The target is a coiled coil domain-containing protein from a Verrucomicrobiales bacterium.

Target sequence: MEKDKAVAQLHKKIDKASRKIDELRLQTHLAKADAKTAFDKRVKTLEEQRNKLRNDIHHFQRNTSDAWEDLAEGCNSSWKELRTSLRNALNEYRSE

Starting nanobody, numbered sequentially along the chain: QVQLQESGGGLVQAGGSLRLSCAASGRTDSIDIMGWFRQAPGKEREFVAAIYWNIGITKYVDSVKGRFTISRDNSKNTVYLEMNSLKPEDTAVYYCGAKGPGGGRSASDPGGYYWGQGTQVTVSS

The two are predicted to dock like this:
């Protein structure tokens, strides 16, 4: 897959993940303050992982030299981490 | 920890085609890169092609660009190498490799890979 196509697909993935994270934040309404604090922390972690991936994509997109493999590896790992964390969070909120 | 099983090798005439498969089992959730290396008699194992598992980016050695295609099945832990326009110099044992998060920075670096047992490809002139 060409770099430009890969970057475009990563942007689509991060946009979709961002919408799901925003949905989770809106749906994190719990009666108990302690439980709400824990859910807020989980959503903050997802936002930080999303922001990290966004930065990794930016660096990958801007790189034109021999070092692009390391940056591609960074995007590869960051997307895996975000996807896994988001799946786990969505499953947890659905089961309530 | 990852187990890899290659298949699809064989004898083919120059100009012919083969499709190699590599099925991964075990701790496949740790795979970040899968790829193919090859080793001819008396030579070191050399990089052929790889795919960054989570984002789909592919890399090839220059000598196979345009002739070989690496791909994965979306529903399986399987990578394929479609080899077209085969040449006698492509004759080698082809090894499937998989690399996890601590395996290094480069798909083309053989360090850090788990290896399959290999499948023989022989291209007759």
């Amino acid at each position: 897959m060409e770099k430009d196509k890969a970057v475009a697909q990563l942007h689509k993935k991060i946009d979709k993940a961002s919408r799901k994270i925003d949905e989770l934040r809106l749906q994190t309404h719990l009666a108990k303050a302690d439980a709400k604090t824990a859910f807020d922390k989980r959503v903050k972690t997802l936002e930080e992982q999303r922001n990290k991936l966004r930065n990794d994509i930016h660096h990958f997109q801007r790189n034109t030299s021999d070092a692009w493999e390391d940056l591609a590896e960074g995007c590869n790992s960051s997307w895996k981490e975000l996807r896994t964390s988001l799946r786990n969070a969505l499953n947890e909120y659905r089961s309530e | 920890q990852v187990q890899l099983q290659e298949s699809g090798g064989g004898l083919v005439q120059a100009g012919g085609s083969l499709r190699l498969s590599c099925a991964a089992s075990g701790r496949t959730d740790s795979i970040d890169i899968m790829g193919w290396f090859r080793q001819a008699p008396g030579k070191e194992r050399e990089f052929v092609a790889a795919i960054y598992w989570n984002i789909g980016i592919t890399k090839y050695v220059d000598s196979v660009k345009g002739r070989f295609t690496i791909s994965r099945d979306n529903s399986k832990n399987t990578v394929y190498l479609e080899m077209n326009s085969l040449k006698p110099e492509d004759t080698a044992v082809y090894y499937c490799g998989a690399k996890g998060p601590g395996g290094g920075r480069s798909a083309s670096d053989p360090g850090g890979y788990y290896w399959g047992q290999g499948t023989q490809v022989t291209v007759s002139s």

All structures and changes in binding described here are predictions, not measurements.

## Candidate 1: Y52->N

Y52, in the binder's CDR2, lay against the target's helical residues A72, E73 and N76. Introducing Y52->N gave a large decline in predicted binding. No reliable complex could be modelled, probably because asparagine is too small and polar to replace an aromatic ring on this surface.

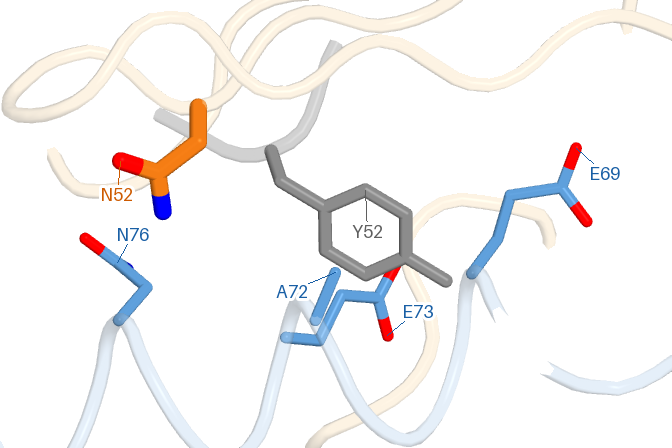
Y52->N, with the old side chain in gray, the new one in orange and target residues E69, A72, E73 and N76 in blue. Throughout, dashed lines are the polar contacts of just the one model drawn; the text goes by what most predictions agree on, which may be fewer bonds.

## Candidate 2: N54->I

N54 in CDR2 hydrogen-bonded to target N76 and R83 and rested against N76 and K80. Predicted binding by the N54->I variant trailed far behind that of the starting design. The model could not place it with confidence. Isoleucine's side chain cannot form hydrogen bonds, so it likely broke up this polar network.

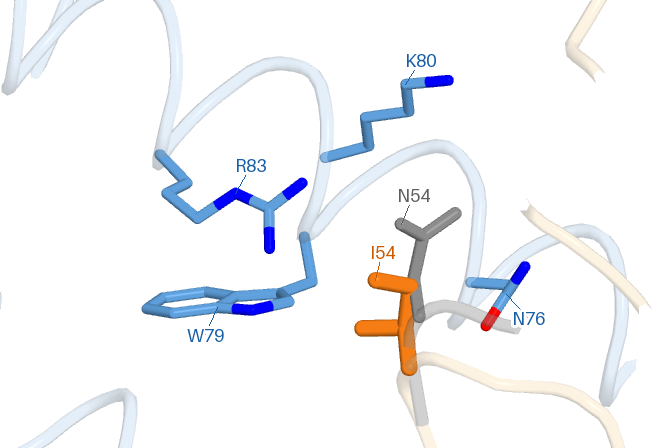
N54->I beside target N76, W79, K80 and R83.

## Candidate 3: I31->L

I31 in CDR1 only grazed target K80. With I31->L in place, the binder roughly matched the starting design in predicted binding, and the mutation was not kept. L31 made no lasting contact, although the backbone of binder S30 gained a hydrogen bond to K80 and binder I57 reached target A72. The side chain at 31 seemed to contribute little.

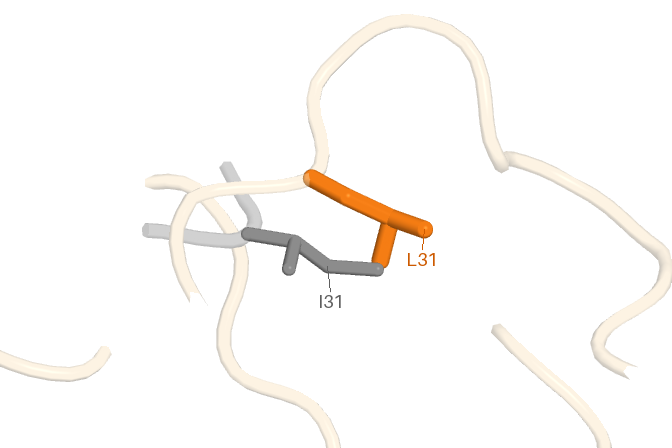
I31->L, with no target residue near enough to draw.

## Candidate 4: I55->F

I55 in CDR2 nestled among target L10, A72, C75, N76 and W79, and its backbone hydrogen-bonded to N76. Introducing I55->F brought a steep drop in computed binding. No convincing binding mode emerged, suggesting that this largely hydrophobic pocket could not take a rigid ring.

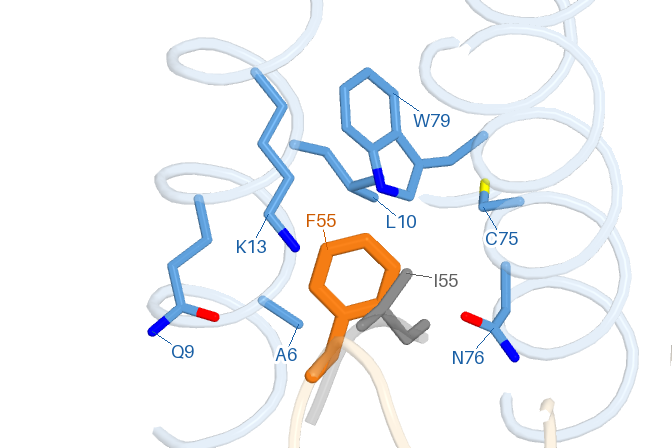
I55->F among target residues including L10, C75, N76 and W79.

## Candidate 5: I33->P and G56->D

I33 in CDR1 brushed target E73, while G56 in CDR2 had marginal contact with target M1. Modelled binding by the double variant resembled that of the starting design, and neither mutation was retained.

P33 had no regular partner, D56 hydrogen-bonded to target Q9, and the binder shifted, bringing its I57 against target E2. Binder D32 rearranged its hydrogen bonds and lost its salt bridge to target K80, while binder Y52 left target N76. Gains and losses may have cancelled.

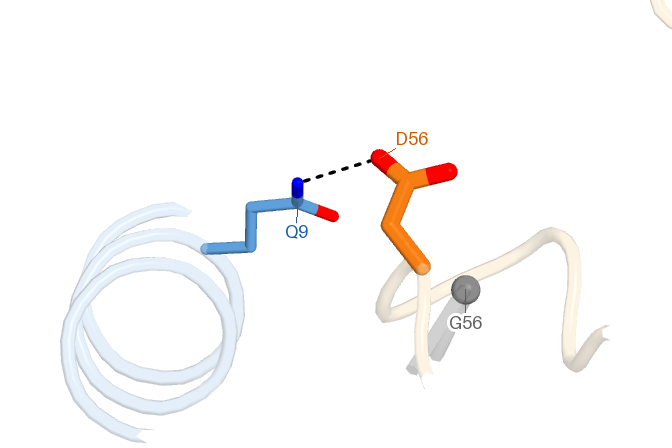
G56->D beside target Q9.

## Candidate 6: S108->A

S108 in CDR3 just reached target E69. With S108->A in place, the binder was predicted to be about level with the starting design, so serine stayed. A108 made no persistent contact, and the hydroxyl apparently mattered little in this design.

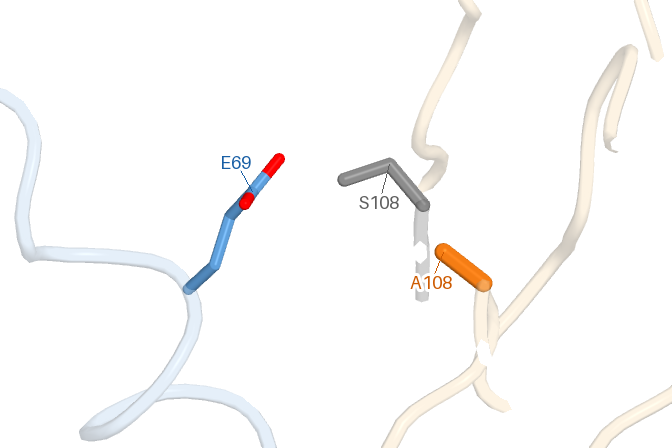
S108->A near target E69.

## Candidate 7: P101->I

P101 in CDR3 had no consistent contact with the target. Introducing P101->I lowered predicted binding and left the binder's placement uncertain. The contacts did not explain this, though proline's restricted backbone may help shape the loop.

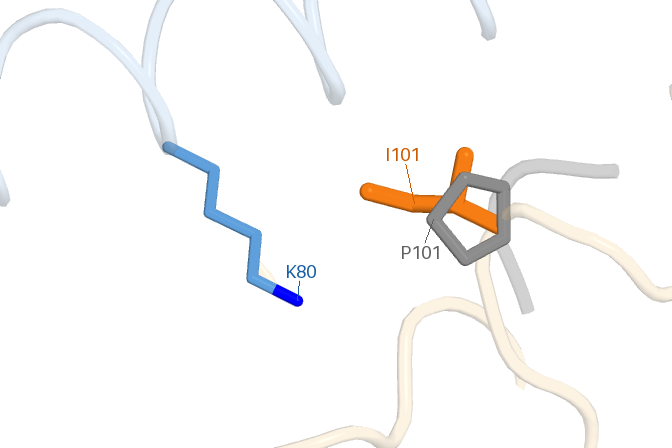
P101->I with target K80.

## Candidate 8: S106->W

S106 in CDR3 touched target E69 only lightly. Computed binding by the S106->W variant trailed that of the starting design. There was no dependable model of the complex, but a bulky indole may be a poor fit beside the target's acidic E69 and D70.

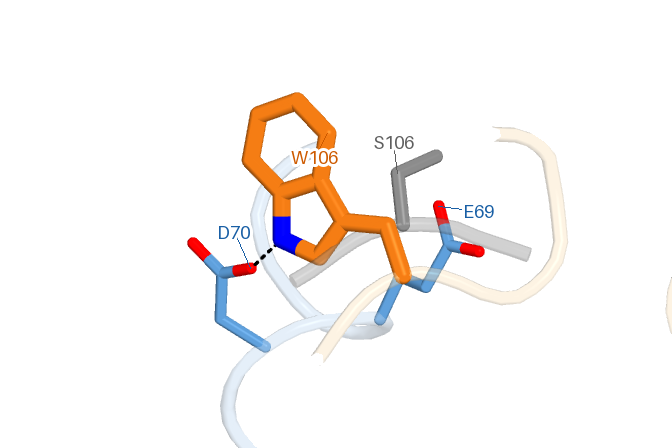
S106->W near target E69 and D70.

## Candidate 9: I55->E

This mutation put a charge at binder position 55, where isoleucine contacted target L10, A72, C75, N76 and W79. With I55->E in place, the binder was predicted to underperform the starting design by a wide margin. It found no well-defined position on the target. Burying a carboxylate among mostly nonpolar residues is costly, which was the likely problem.

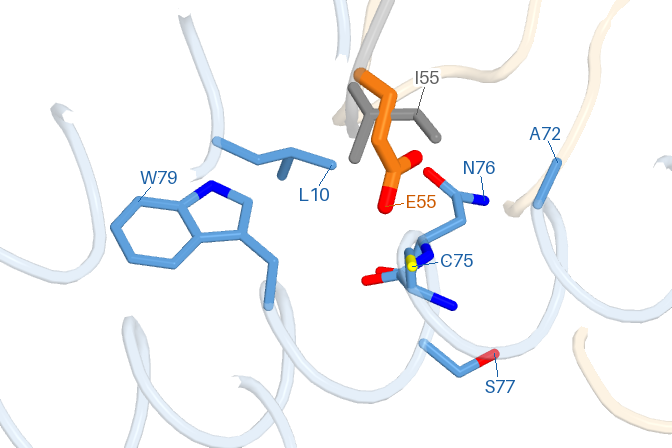
I55->E laid onto the earlier design's pose, with target residues including L10, A72, C75, N76 and W79.

## Candidate 10: Y52->W

Here a larger aromatic replaced the binder tyrosine that covered target A72, E73 and N76. Introducing Y52->W improved predicted binding, making this the best design so far.

W52 kept those partners, extended to target W68 and E69, and hydrogen-bonded to E73. Binder K59 also met W68, and binder R105 bonded to the backbone of target D70, although binder I55 lost touch with A72. The broader ring probably helped by covering more of the helix, which would also fit the poor showing of asparagine.

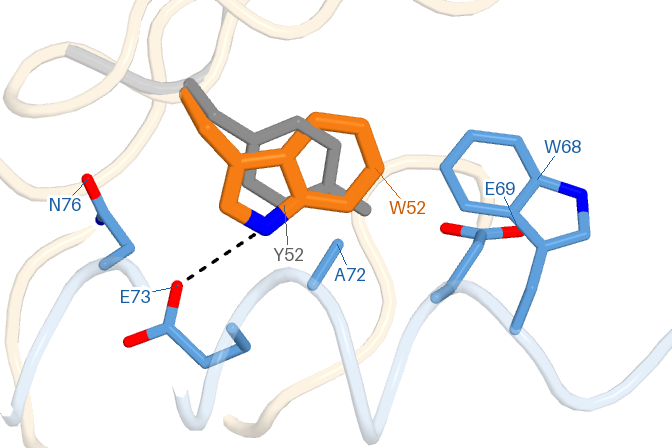
Y52->W with target W68, E69, A72, E73 and N76.

## Candidate 11: D32->N and I55->W

D32 in CDR1 formed a salt bridge with target K80 and a backbone hydrogen bond to N76, while sitting near the like-charged E73. Binder I55 occupied the pocket lined by target L10, C75, N76 and W79. Predicted binding by the double variant fell far short of that of the W52 design.

No trustworthy complex was obtained. Crowding by tryptophan was the likelier cause, given the earlier phenylalanine result, but the effect of D32->N could not be separated.

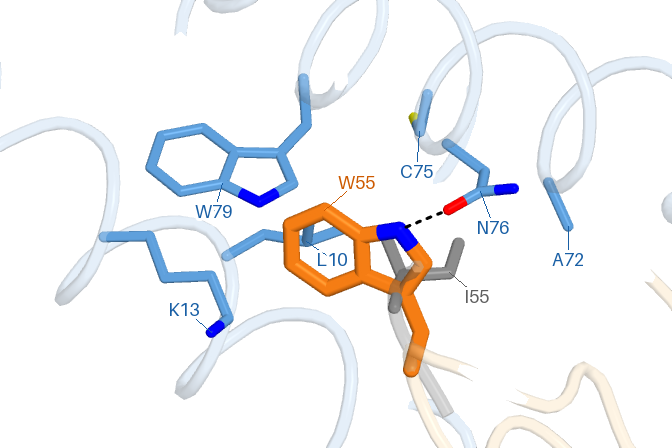
I55->W among target L10, K13, A72, C75, N76 and W79.

## Candidate 12: I57->T and A107->S

I57 in CDR2 sat against target A6, F60 and W68, and A107 in CDR3 hydrogen-bonded through its backbone to target E69. With both mutations in place, the binder underperformed the best design so far in predicted binding.

S107 added a side-chain bond to E69, but T57 held on to W68 alone. Binder W52 stopped packing against target E73, binder I55 traded target W79 for A72, and binder R105 lost its bond to target D70. Reduced hydrophobic contact plausibly outweighed the new bond, though neither mutation was tried alone.

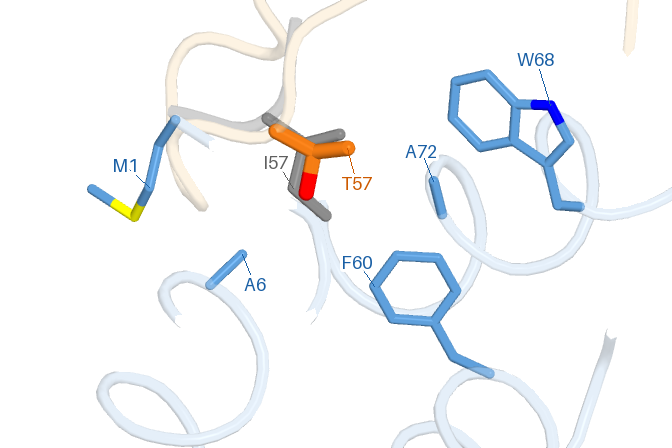
I57->T with target M1, A6, F60, W68 and A72.

## Candidate 13: S108->N

In the W52 design, binder S108 hydrogen-bonded to target E69 through both backbone and side chain. Introducing S108->N caused a large fall in modelled binding.

N108 only skimmed E69, and the bond from binder R105 to target D70 disappeared. Asparagine may have disturbed the loop, but alanine had been tolerated in the starting design, so losing the hydroxyl did not readily explain so large a drop.

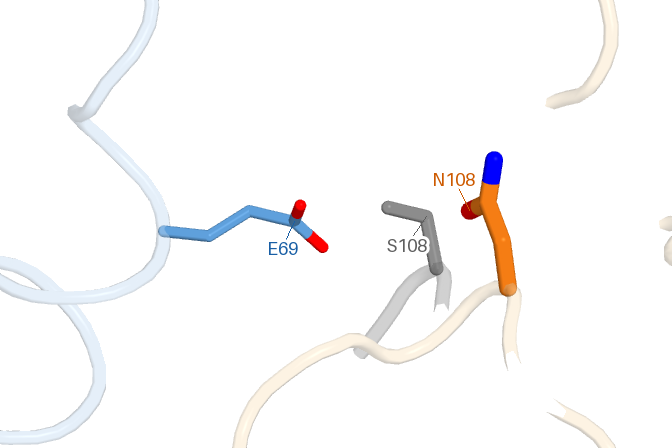
S108->N beside target E69.

## Candidate 14: N54->R

Binder N54 still hydrogen-bonded to target N76 and R83 and leaned on K80. Expected binding by the N54->R variant lagged far behind that of the best design so far. Its bound position was unresolved. Arginine brings positive charge near K80 and R83 and, like isoleucine, probably could not reproduce asparagine's compact hydrogen bonding.

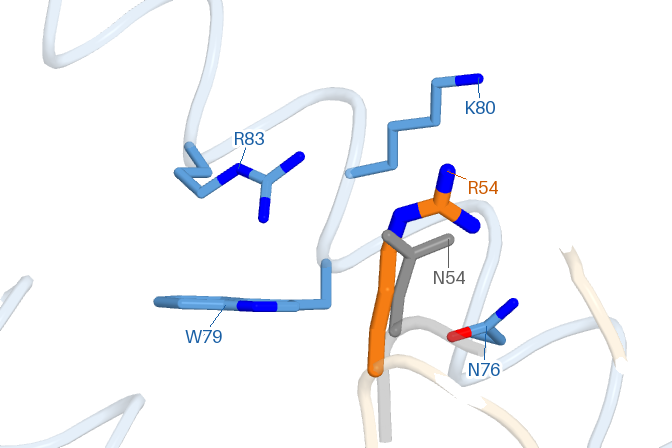
N54->R with target N76, W79, K80 and R83.

## Candidate 15: D32->S

This mutation removed the charge of binder D32, which paired with target K80 but also lay close to target E73. With D32->S in place, the binder was predicted to outperform the best design so far, and S32 was carried forward with W52.

S32 hydrogen-bonded to target E73 and N76 and kept the backbone bond to N76. The salt bridge was gone, as were binder R105's contacts with target D70 and E73. Replacing repulsion from E73 with a hydrogen bond was apparently worth more than those losses.

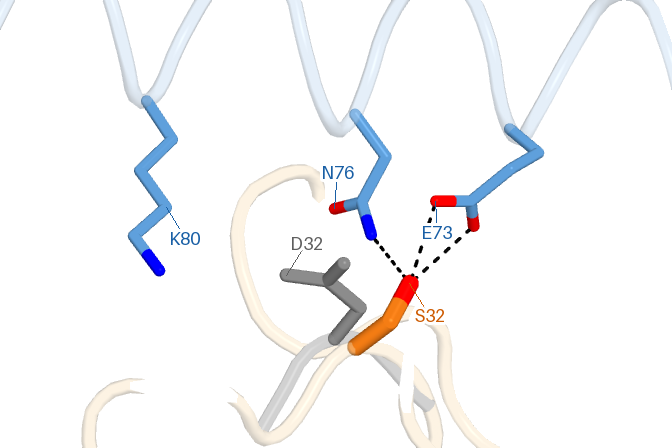
D32->S beside target E73, N76 and K80.

## Candidate 16: I55->Y and P101->V

Binder I55 was tucked against target L10, A72, C75, N76 and W79, while binder P101 made glancing contact with target E73. Introducing I55->Y and P101->V sharply reduced predicted binding relative to the best design so far.

The variant could not be placed reliably. Either mutation could have contributed, since an aromatic at 55 and a branched residue at 101 had each fared poorly alone.

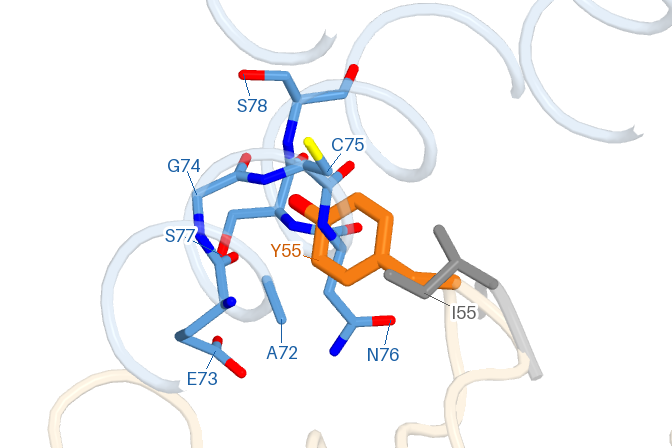
I55->Y laid onto the earlier design's pose, with target residues A72 through S78.

## Candidate 17: I57->V and S108->M

Binder I57 contacted target A6, F60 and W68, whereas binder S108 no longer had a stable target partner. Predicted binding by the double variant surpassed that of the best design so far, and both mutations were kept.

V57 retained the same partners, and M108 formed no lasting contact. Binder G56 and T58 gained backbone-to-backbone hydrogen bonds with target M1. The smaller valine may have let CDR2 settle against the target's N-terminus, but the gain could not be assigned to either mutation alone.

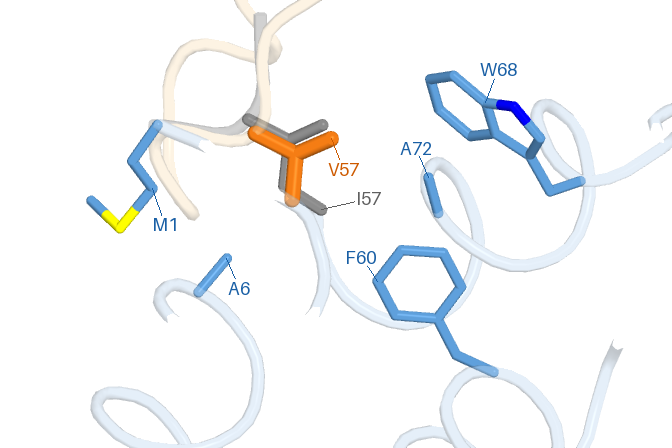
I57->V with target M1, A6, F60, W68 and A72.

## What the predictions favored

The best design overall combined D32->S, Y52->W, I57->V and S108->M, and its predicted binding was far better than that of the starting nanobody.

Final sequence: QVQLQESGGGLVQAGGSLRLSCAASGRTDSISIMGWFRQAPGKEREFVAAIWWNIGVTKYVDSVKGRFTISRDNSKNTVYLEMNSLKPEDTAVYYCGAKGPGGGRSAMDPGGYYWGQGTQVTVSS

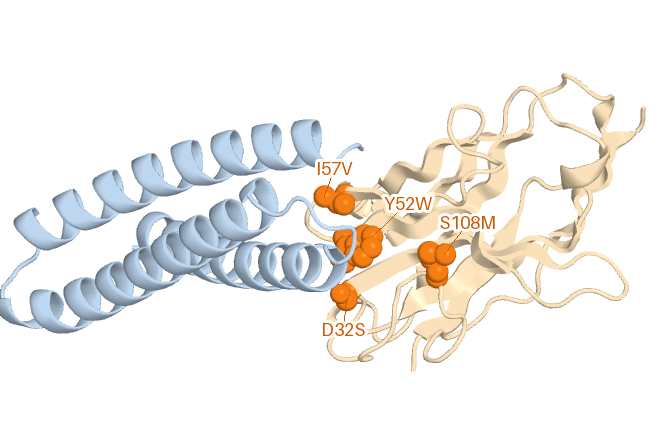
The whole final complex, with the target in pale blue, the binder in pale orange and side chains that differ from the start as orange spheres.

CDR2 carried most of the modelled interface. The predictions favored a broad aromatic at binder position 52, with tryptophan spanning the target helix from W68 to N76. They also favored asparagine at 54 to hydrogen-bond with target N76 and R83, and isoleucine at 55 for the pocket around target L10, C75 and W79. At 57, valine or isoleucine maintained contact with target A6, F60 and W68.

Around that core, a small neutral hydrogen-bonding residue, serine, was preferred to aspartate at binder position 32, next to target E73. Binder G56 and T58 held target M1, while binder K59 and the A107 backbone engaged target E69.

The predictions argued against aromatic or acidic residues at binder position 55, a small polar residue at 52, and hydrophobic or long basic residues at 54. Threonine at 57 was also suspect, although it was only tried in a pair. In CDR3, they favored keeping P101 and avoiding tryptophan at 106 and asparagine at 108, even though that loop made little direct contact with the target.